The starting design is an 80-residue helical minibinder that lays its third and fourth helices against a bacterial winged helix-turn-helix transcriptional regulator.

Target: MGFSLAAVQGFFKVLCDDSRLRILQALGGGERALSEILERTGLPQTLASFHLRILREAGVLAAERRGPFVYYRLAEPSLLNLLEACTKYAESMSDPKASKASPDFQWPPWARMCRMMGNRRR

Starting design: SKLLEEIVEEIKEYYPGLDKEAAKLVLKVLRRVGRKFPEEIIREASEEIIDIIINLYVNGNASLEKIEKEVKEIVRLIAQ

On the binder's third helix, Glu44 and Glu48 pair with the target's Arg53, Glu47 and Glu48 with its Arg56, and Asp51 with its Arg65. The binder's Ile52 and Asn55 meet the target's Gln45, while the fourth helix covers the target's Thr46, Ser49 and Phe50. The binder's Tyr14, Tyr15, Ile54 and Val58 rest on the target's strand-and-loop segment from Arg65 to Phe69.

Every structure and change in binding here is computed, and none has been confirmed by measurement. Each mutant carries two substitutions in the binder and is compared with the parent sequence, the best design up to that point.

The binder's Tyr14 rests on the target's Arg65, and Val58 on the target's Phe69. Does the Tyr14→Glu, Val58→Lys mutant hold onto the target as well as before?

Prediction: No, it holds on far less well. No reliable bound structure emerges. Charges may be poor replacements for these packing side chains, though either substitution could be responsible.

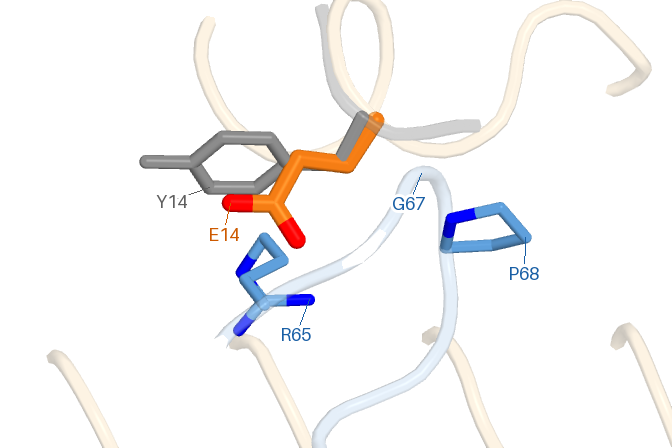
Tyr14→Glu overlaid on the parent's pose near the target's Arg65, Gly67 and Pro68, with the old side chain gray, the new one orange and target residues blue. Each close-up shows one of several predicted models, with close polar atoms joined by dashes; the text goes by what most predictions agree on, which may be fewer bonds.

The binder's Glu44 forms a salt bridge and a backbone hydrogen bond with the target's Arg53, while its Glu65 has no lasting contact. Is the Glu44→Asn, Glu65→Lys mutant predicted to bind more strongly?

Prediction: Yes, it appears to. Asn44 keeps the backbone bond and trades the salt bridge for a hydrogen bond, so a neutral amide seems sufficient here. The binder's Lys65 stays off the interface but could still contribute. Both substitutions enter the parent sequence.

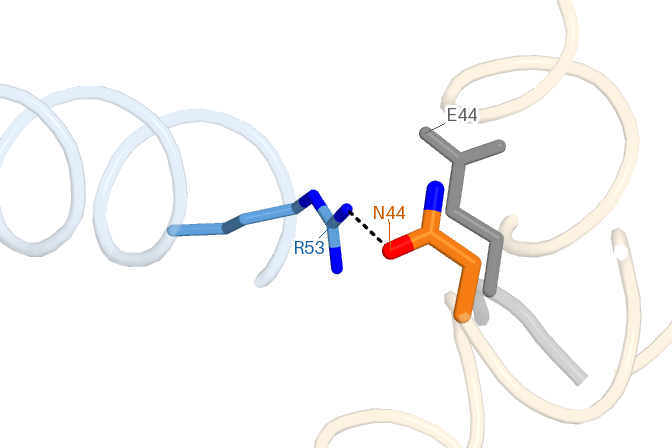
Glu44→Asn beside the target's Arg53.

The binder's Tyr15 lies against the target's Pro68, and Glu48 bridges the target's Arg53 and Arg56. In which direction do Tyr15→Glu and Glu48→Gln push binding?

Prediction: Downward. Glu15 only grazes the proline. Gln48 packs and hydrogen-bonds with Arg53 but cannot form salt bridges. Either loss could explain the decline.

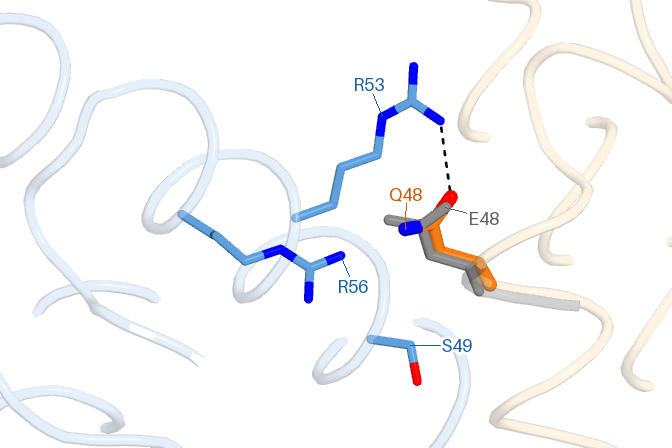
Glu48→Gln with the target's Ser49, Arg53 and Arg56.

The binder's Ile50 just brushes the target's Arg65, and Glu73 sits against the target's Thr46. Does the Ile50→Leu, Glu73→Arg mutant lose affinity?

Prediction: Yes, a great deal, and its placement becomes uncertain. A long, positive side chain may suit this arginine-rich target poorly, but the leucine could also disturb the binder's own packing.

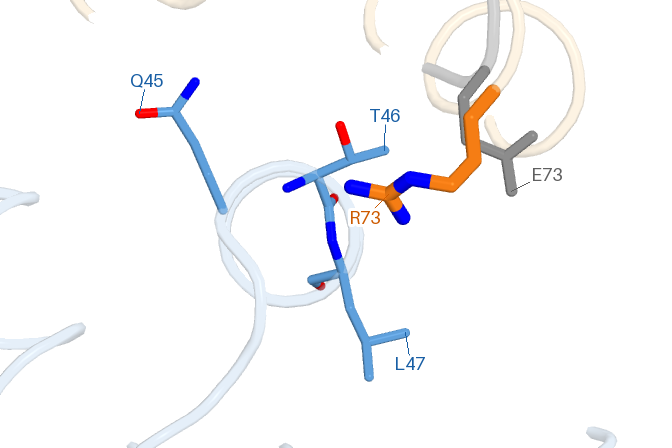
Glu73→Arg overlaid on the parent's pose near the target's Gln45, Thr46 and Leu47.

The binder's Glu48 reaches the target's Arg53 and Arg56, and Leu77 leans on the target's Phe50. Do Glu48→Asp and Leu77→Met compromise binding?

Prediction: Yes, binding suffers. Met77 still meets Phe50, but Asp48 keeps only the salt bridge to Arg53. Aspartate is one carbon shorter than glutamate and probably cannot reach Arg56.

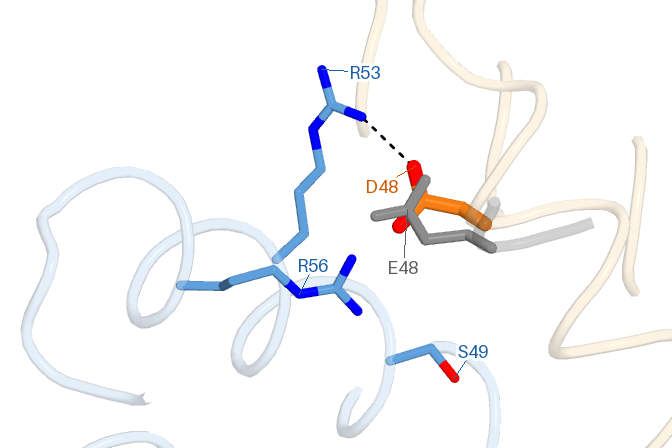
Glu48→Asp with the target's Ser49, Arg53 and Arg56.

Besides Glu48 at those arginines, the binder has Val58 against the target's Phe69. Does the Glu48→Asp, Val58→Ile mutant hold on as well as the parent?

Prediction: No, it holds on less well. Ile58 adds contact with the target's Pro68, but Asp48 again misses Arg56. Two weaker mutants now share the aspartate, which makes it the likely cause.

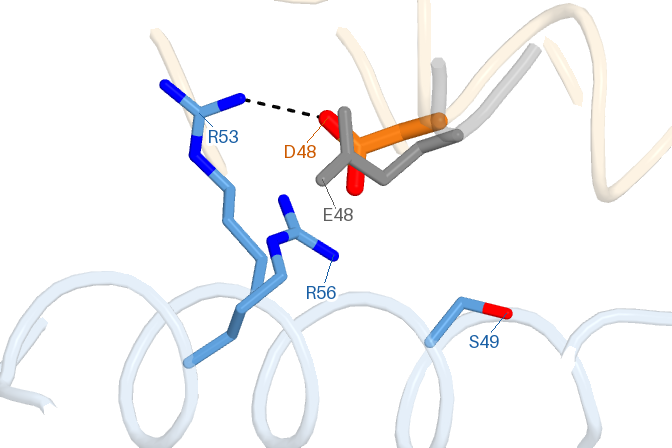
Glu48→Asp in this mutant, with the target's Ser49, Arg53 and Arg56.

Neither Glu13, in the binder's first helix, nor Ser63, in one of its loops, touches the target consistently. Is the Glu13→Ser, Ser63→Thr mutant expected to bind more strongly?

Prediction: Yes, binding appears stronger. The new residues also stay clear of the target, so contacts do not explain the gain. Both are carried forward in the parent sequence.

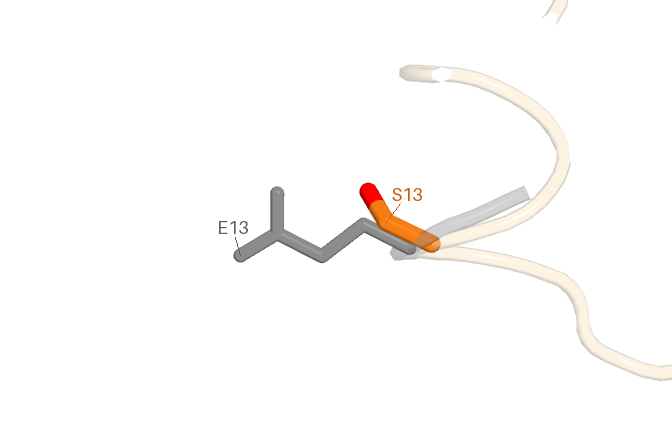
Glu13→Ser, with no target residue close enough to be drawn.

The binder's Tyr15 covers the target's Pro68, and Glu70 rests on the target's Thr46. Which way do Tyr15→Trp and Glu70→Leu move binding?

Prediction: Sharply downward. The mutant finds no convincing position on the target. Tryptophan may be too bulky beside the proline, or leucine may suit the polar surroundings of Thr46 poorly.

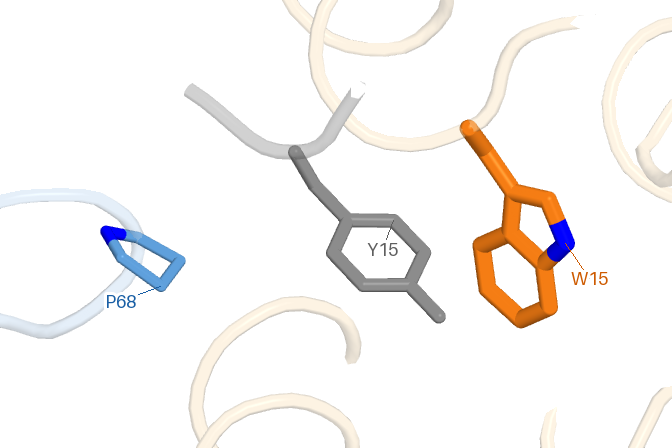
Tyr15→Trp overlaid on the parent's pose beside the target's Pro68.

The binder's Tyr14 lies along the target's Arg65, and Ile78 touches the target's Phe50 and Arg53. Does the Tyr14→Asn, Ile78→Val mutant lose affinity?

Prediction: Yes, the loss is large. Asn14 still touches Arg65, but Val78 no longer reaches Phe50. Elsewhere, the binder's Asn44 loses a hydrogen bond to Arg53, and its Glu48 gains contact with the target's Ser49. Smaller side chains may leave the interface less well filled.

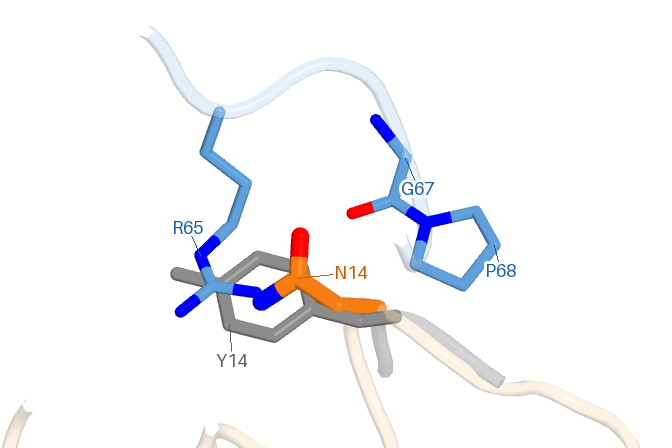
Tyr14→Asn with the target's Arg65, Gly67 and Pro68.

The binder's Glu70 and Glu73 both press on the target's Thr46. Do Glu70→Ser and Glu73→Tyr compromise binding?

Prediction: Yes, severely. Tyr73 keeps contact with the threonine, while the short Ser70 hardly reaches it. The lost packing may matter, as may removing negative charge opposite a positively charged target face.

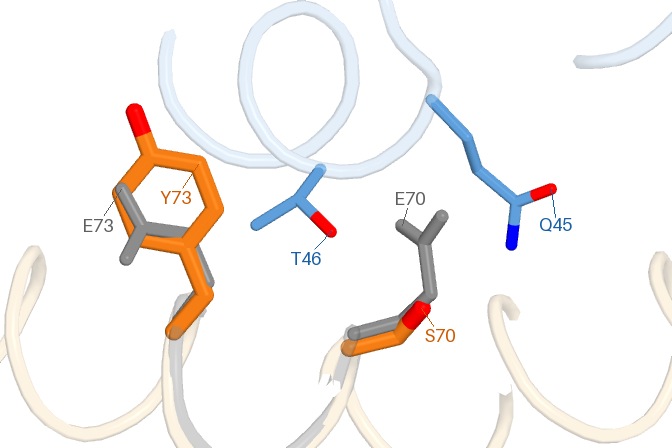
Glu70→Ser and Glu73→Tyr near the target's Gln45 and Thr46.

The binder's Ile50 skims the target's Arg65, and Ile54 sits on the target's Pro68. Does the Ile50→Phe, Ile54→Glu mutant keep its hold on the target?

Prediction: No, its hold is much weaker, with no dependable bound arrangement. A carboxylate is a poor partner for proline's nonpolar ring, and the bulky phenylalanine may add strain.

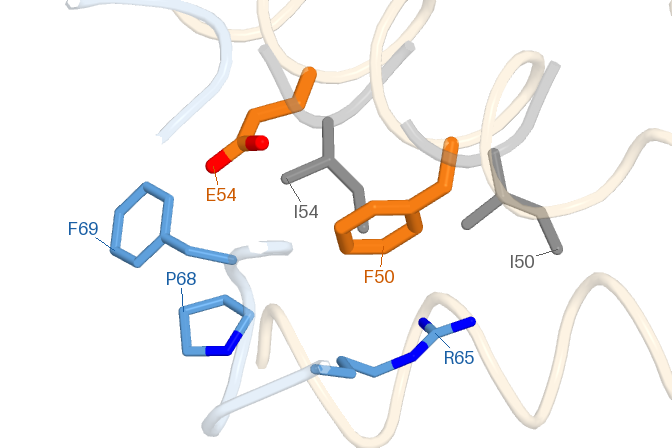
Ile54→Glu and Ile50→Phe near the target's Arg65, Pro68 and Phe69.

The binder's Glu73 meets the target's Thr46, and Ile78 spans the target's Phe50 and Arg53. Is the Glu73→Arg, Ile78→Ser mutant predicted to bind more strongly?

Prediction: No, it appears to bind far more weakly and cannot be placed reliably. Arg73 has now accompanied this result twice, although serine also removes a hydrophobic side chain next to Phe50.

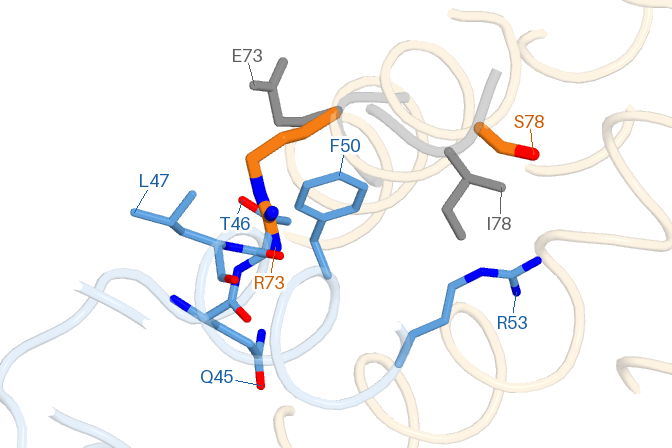
Ile78→Ser and Glu73→Arg overlaid on the parent's pose near the target's Thr46, Phe50 and Arg53.

The binder's Glu48 pairs with the target's Arg53 and Arg56, and Glu73 packs against the target's Thr46. In which direction do Glu48→Gln and Glu73→Asp push binding?

Prediction: Nowhere; it stays about level, and the parent is kept. Gln48 packs and hydrogen-bonds with Arg53, and Asp73 still touches Thr46. Unless the substitutions offset each other, length may matter more than charge at position 48. That would point to Tyr15→Glu as the trouble in the earlier Gln48 mutant.

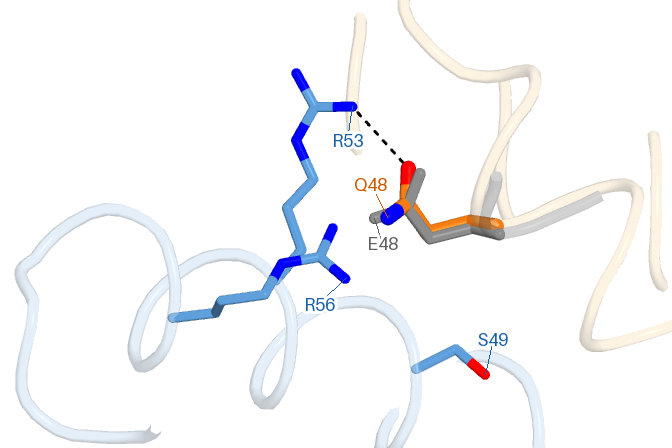
Glu48→Gln beside the target's Ser49, Arg53 and Arg56.

The binder's Asn44 hydrogen-bonds to the target's Arg53, and Val58 contacts the target's Phe69. Does the Asn44→Gln, Val58→Phe mutant lose affinity?

Prediction: Yes, affinity falls. Gln44 retains only the backbone bond, and Phe58 makes no lasting contact. The longer amide may be misaligned, and the ring may not fit where valine did.

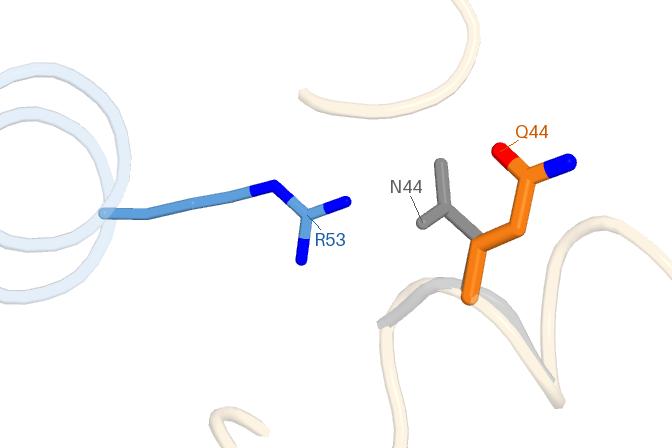
Asn44→Gln beside the target's Arg53.

The binder's Glu40 and Lys65 have no regular partner on the target. Do Glu40→Ser and Lys65→Ser compromise binding?

Prediction: No, binding is essentially intact, and the parent stays. Neither serine engages the target, which suggests these positions have some freedom.

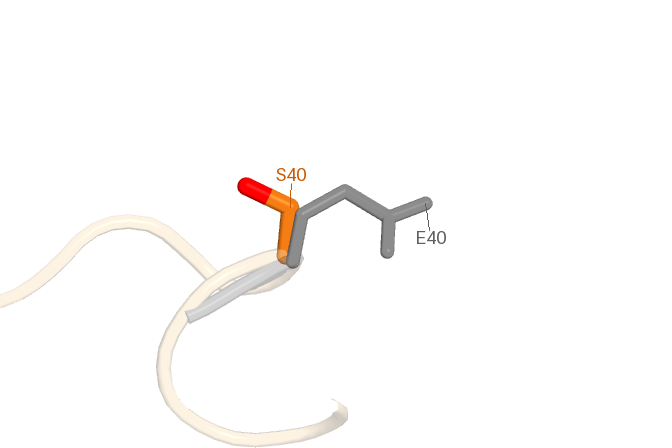
Glu40→Ser, with no target residue near enough to be shown.

The binder's Ile54 rests on the target's Pro68, and Leu77 on the target's Phe50. Does the Ile54→Leu, Leu77→Phe mutant hold on as well as before?

Prediction: No, it holds on less well. Leu54 keeps Pro68, and Phe77 touches the target's Thr46 as well as Phe50. The binder's Tyr14 and Val58 gain contact with the target's Gly67 and Pro68 respectively, and its Glu73 hydrogen-bonds to Thr46, though its Ile74 leaves that residue. These mostly added contacts do not explain the decline.

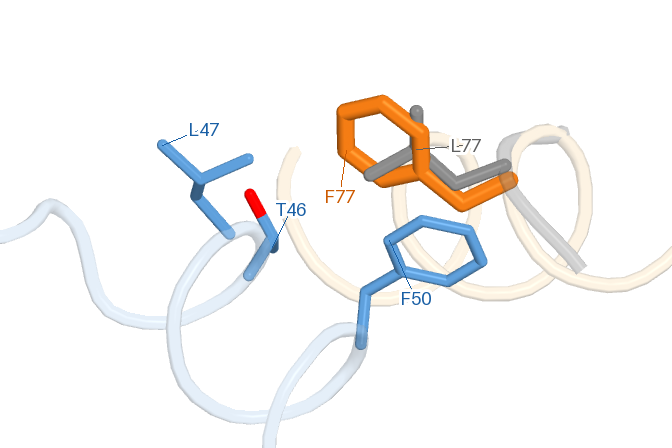
Leu77→Phe with the target's Thr46, Leu47 and Phe50.

The binder's Tyr14 packs against the target's Arg65, and Glu47 forms a salt bridge with the target's Arg56. Is the Tyr14→Asp, Glu47→Asp mutant expected to bind more strongly?

Prediction: No, it appears much weaker. Asp14 gains a salt bridge to Arg65, but Asp47 scarcely reaches Arg56. The new ion pair apparently cannot make up for losing the aromatic ring, the old salt bridge, or both.

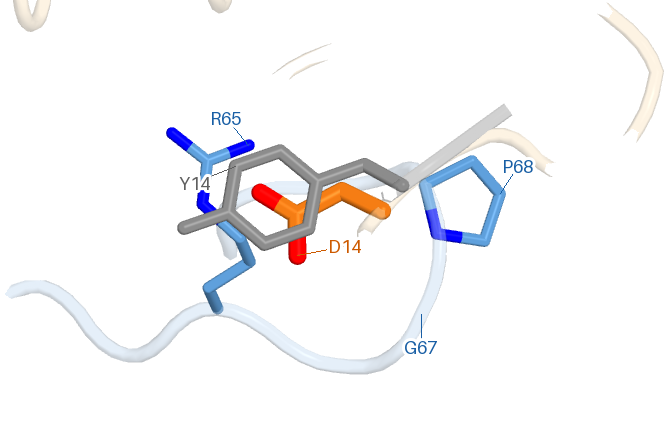
Tyr14→Asp with the target's Arg65, Gly67 and Pro68.

The binder's Tyr14 and Ile54 touch the target's Arg65 and Pro68 respectively. Which way do Tyr14→Trp and Ile54→Leu move binding?

Prediction: Downward. Trp14 spreads over the target's Arg65, Gly67 and Pro68, Leu54 keeps Pro68, and the binder's Ile52 gains a backbone hydrogen bond to the target's Gln45. Both Leu54 mutants fare worse despite added contacts, so isoleucine's shape may fit better here.

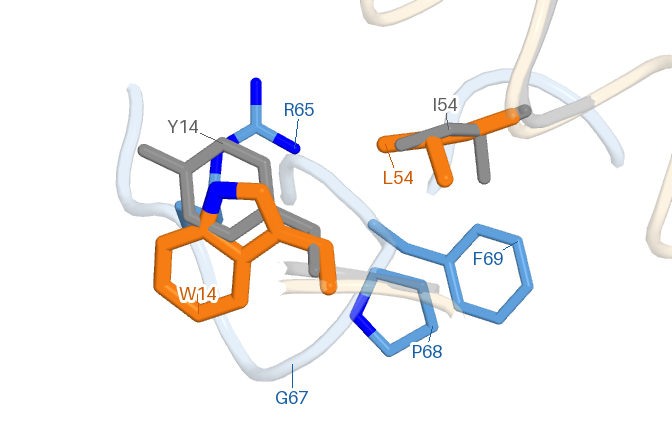
Tyr14→Trp and Ile54→Leu with the target's Arg65, Gly67, Pro68 and Phe69.

The binder's Leu56 lightly touches the target's Gln45, and Val58 packs against the target's Phe69. Does the Leu56→Asn, Val58→Ala mutant lose affinity?

Prediction: No, it gains affinity. Asn56 still only grazes Gln45, and Ala58 keeps Phe69, which the binder's Ile54 now reaches too. The binder's Glu73 gains a hydrogen bond to the target's Thr46 as its Ile74 loses contact there. Alanine may let Phe69 settle closer, though asparagine could share the credit. Both substitutions are kept.

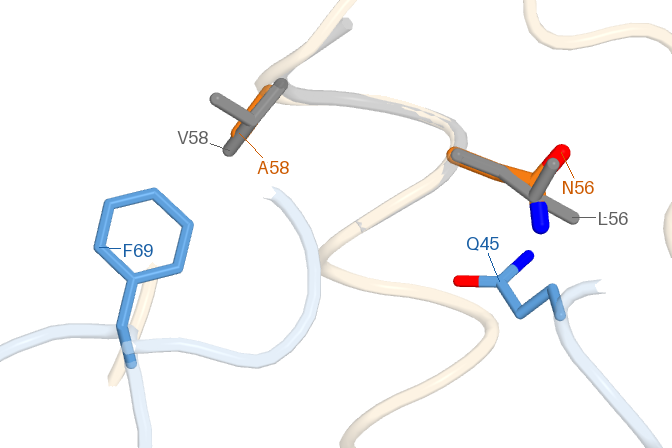
Val58→Ala and Leu56→Asn with the target's Gln45 and Phe69.

That mutant is the best design overall, combining Glu13→Ser, Glu44→Asn, Leu56→Asn, Val58→Ala, Ser63→Thr and Glu65→Lys. It is predicted to bind far better than the starting design, and its interface is modelled with confidence.

Final design: SKLLEEIVEEIKSYYPGLDKEAAKLVLKVLRRVGRKFPEEIIRNASEEIIDIIINNYANGNATLKKIEKEVKEIVRLIAQ

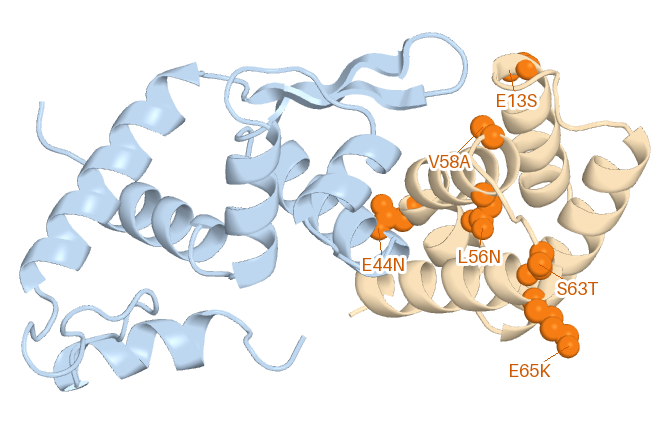
The final complex, with the target pale blue, the binder pale orange and the side chains that differ from the start as orange spheres.

So what does this target want? Since the substitutions came in pairs, each preference is an inference. Opposite the target's Arg53, Arg56 and Arg65, the predictions favor a binder with asparagine at 44 and long glutamates at 47 and 48, with glutamine apparently tolerated at 48. The binder's Asp51, Ile52 and Asn55 were never varied but keep their contacts with the target's Arg65, Ser49 and Gln45.

Along the target's Arg65 to Phe69 segment, the predictions favor tyrosines at binder positions 14 and 15, isoleucine at 54 and a small nonpolar residue at 58. Around the target's Thr46 they favor acidic side chains at binder positions 70 and 73, and around its Phe50 and Arg53, the binder's aliphatic Ile74, Leu77 and Ile78.

The predictions argue against shortening the acids at binder positions 47 and 48, putting arginine at 73, shrinking Ile78, or placing charges where the binder packs on the target's Pro68 and Phe69. They also give no support to adding bulk for the sake of extra contact.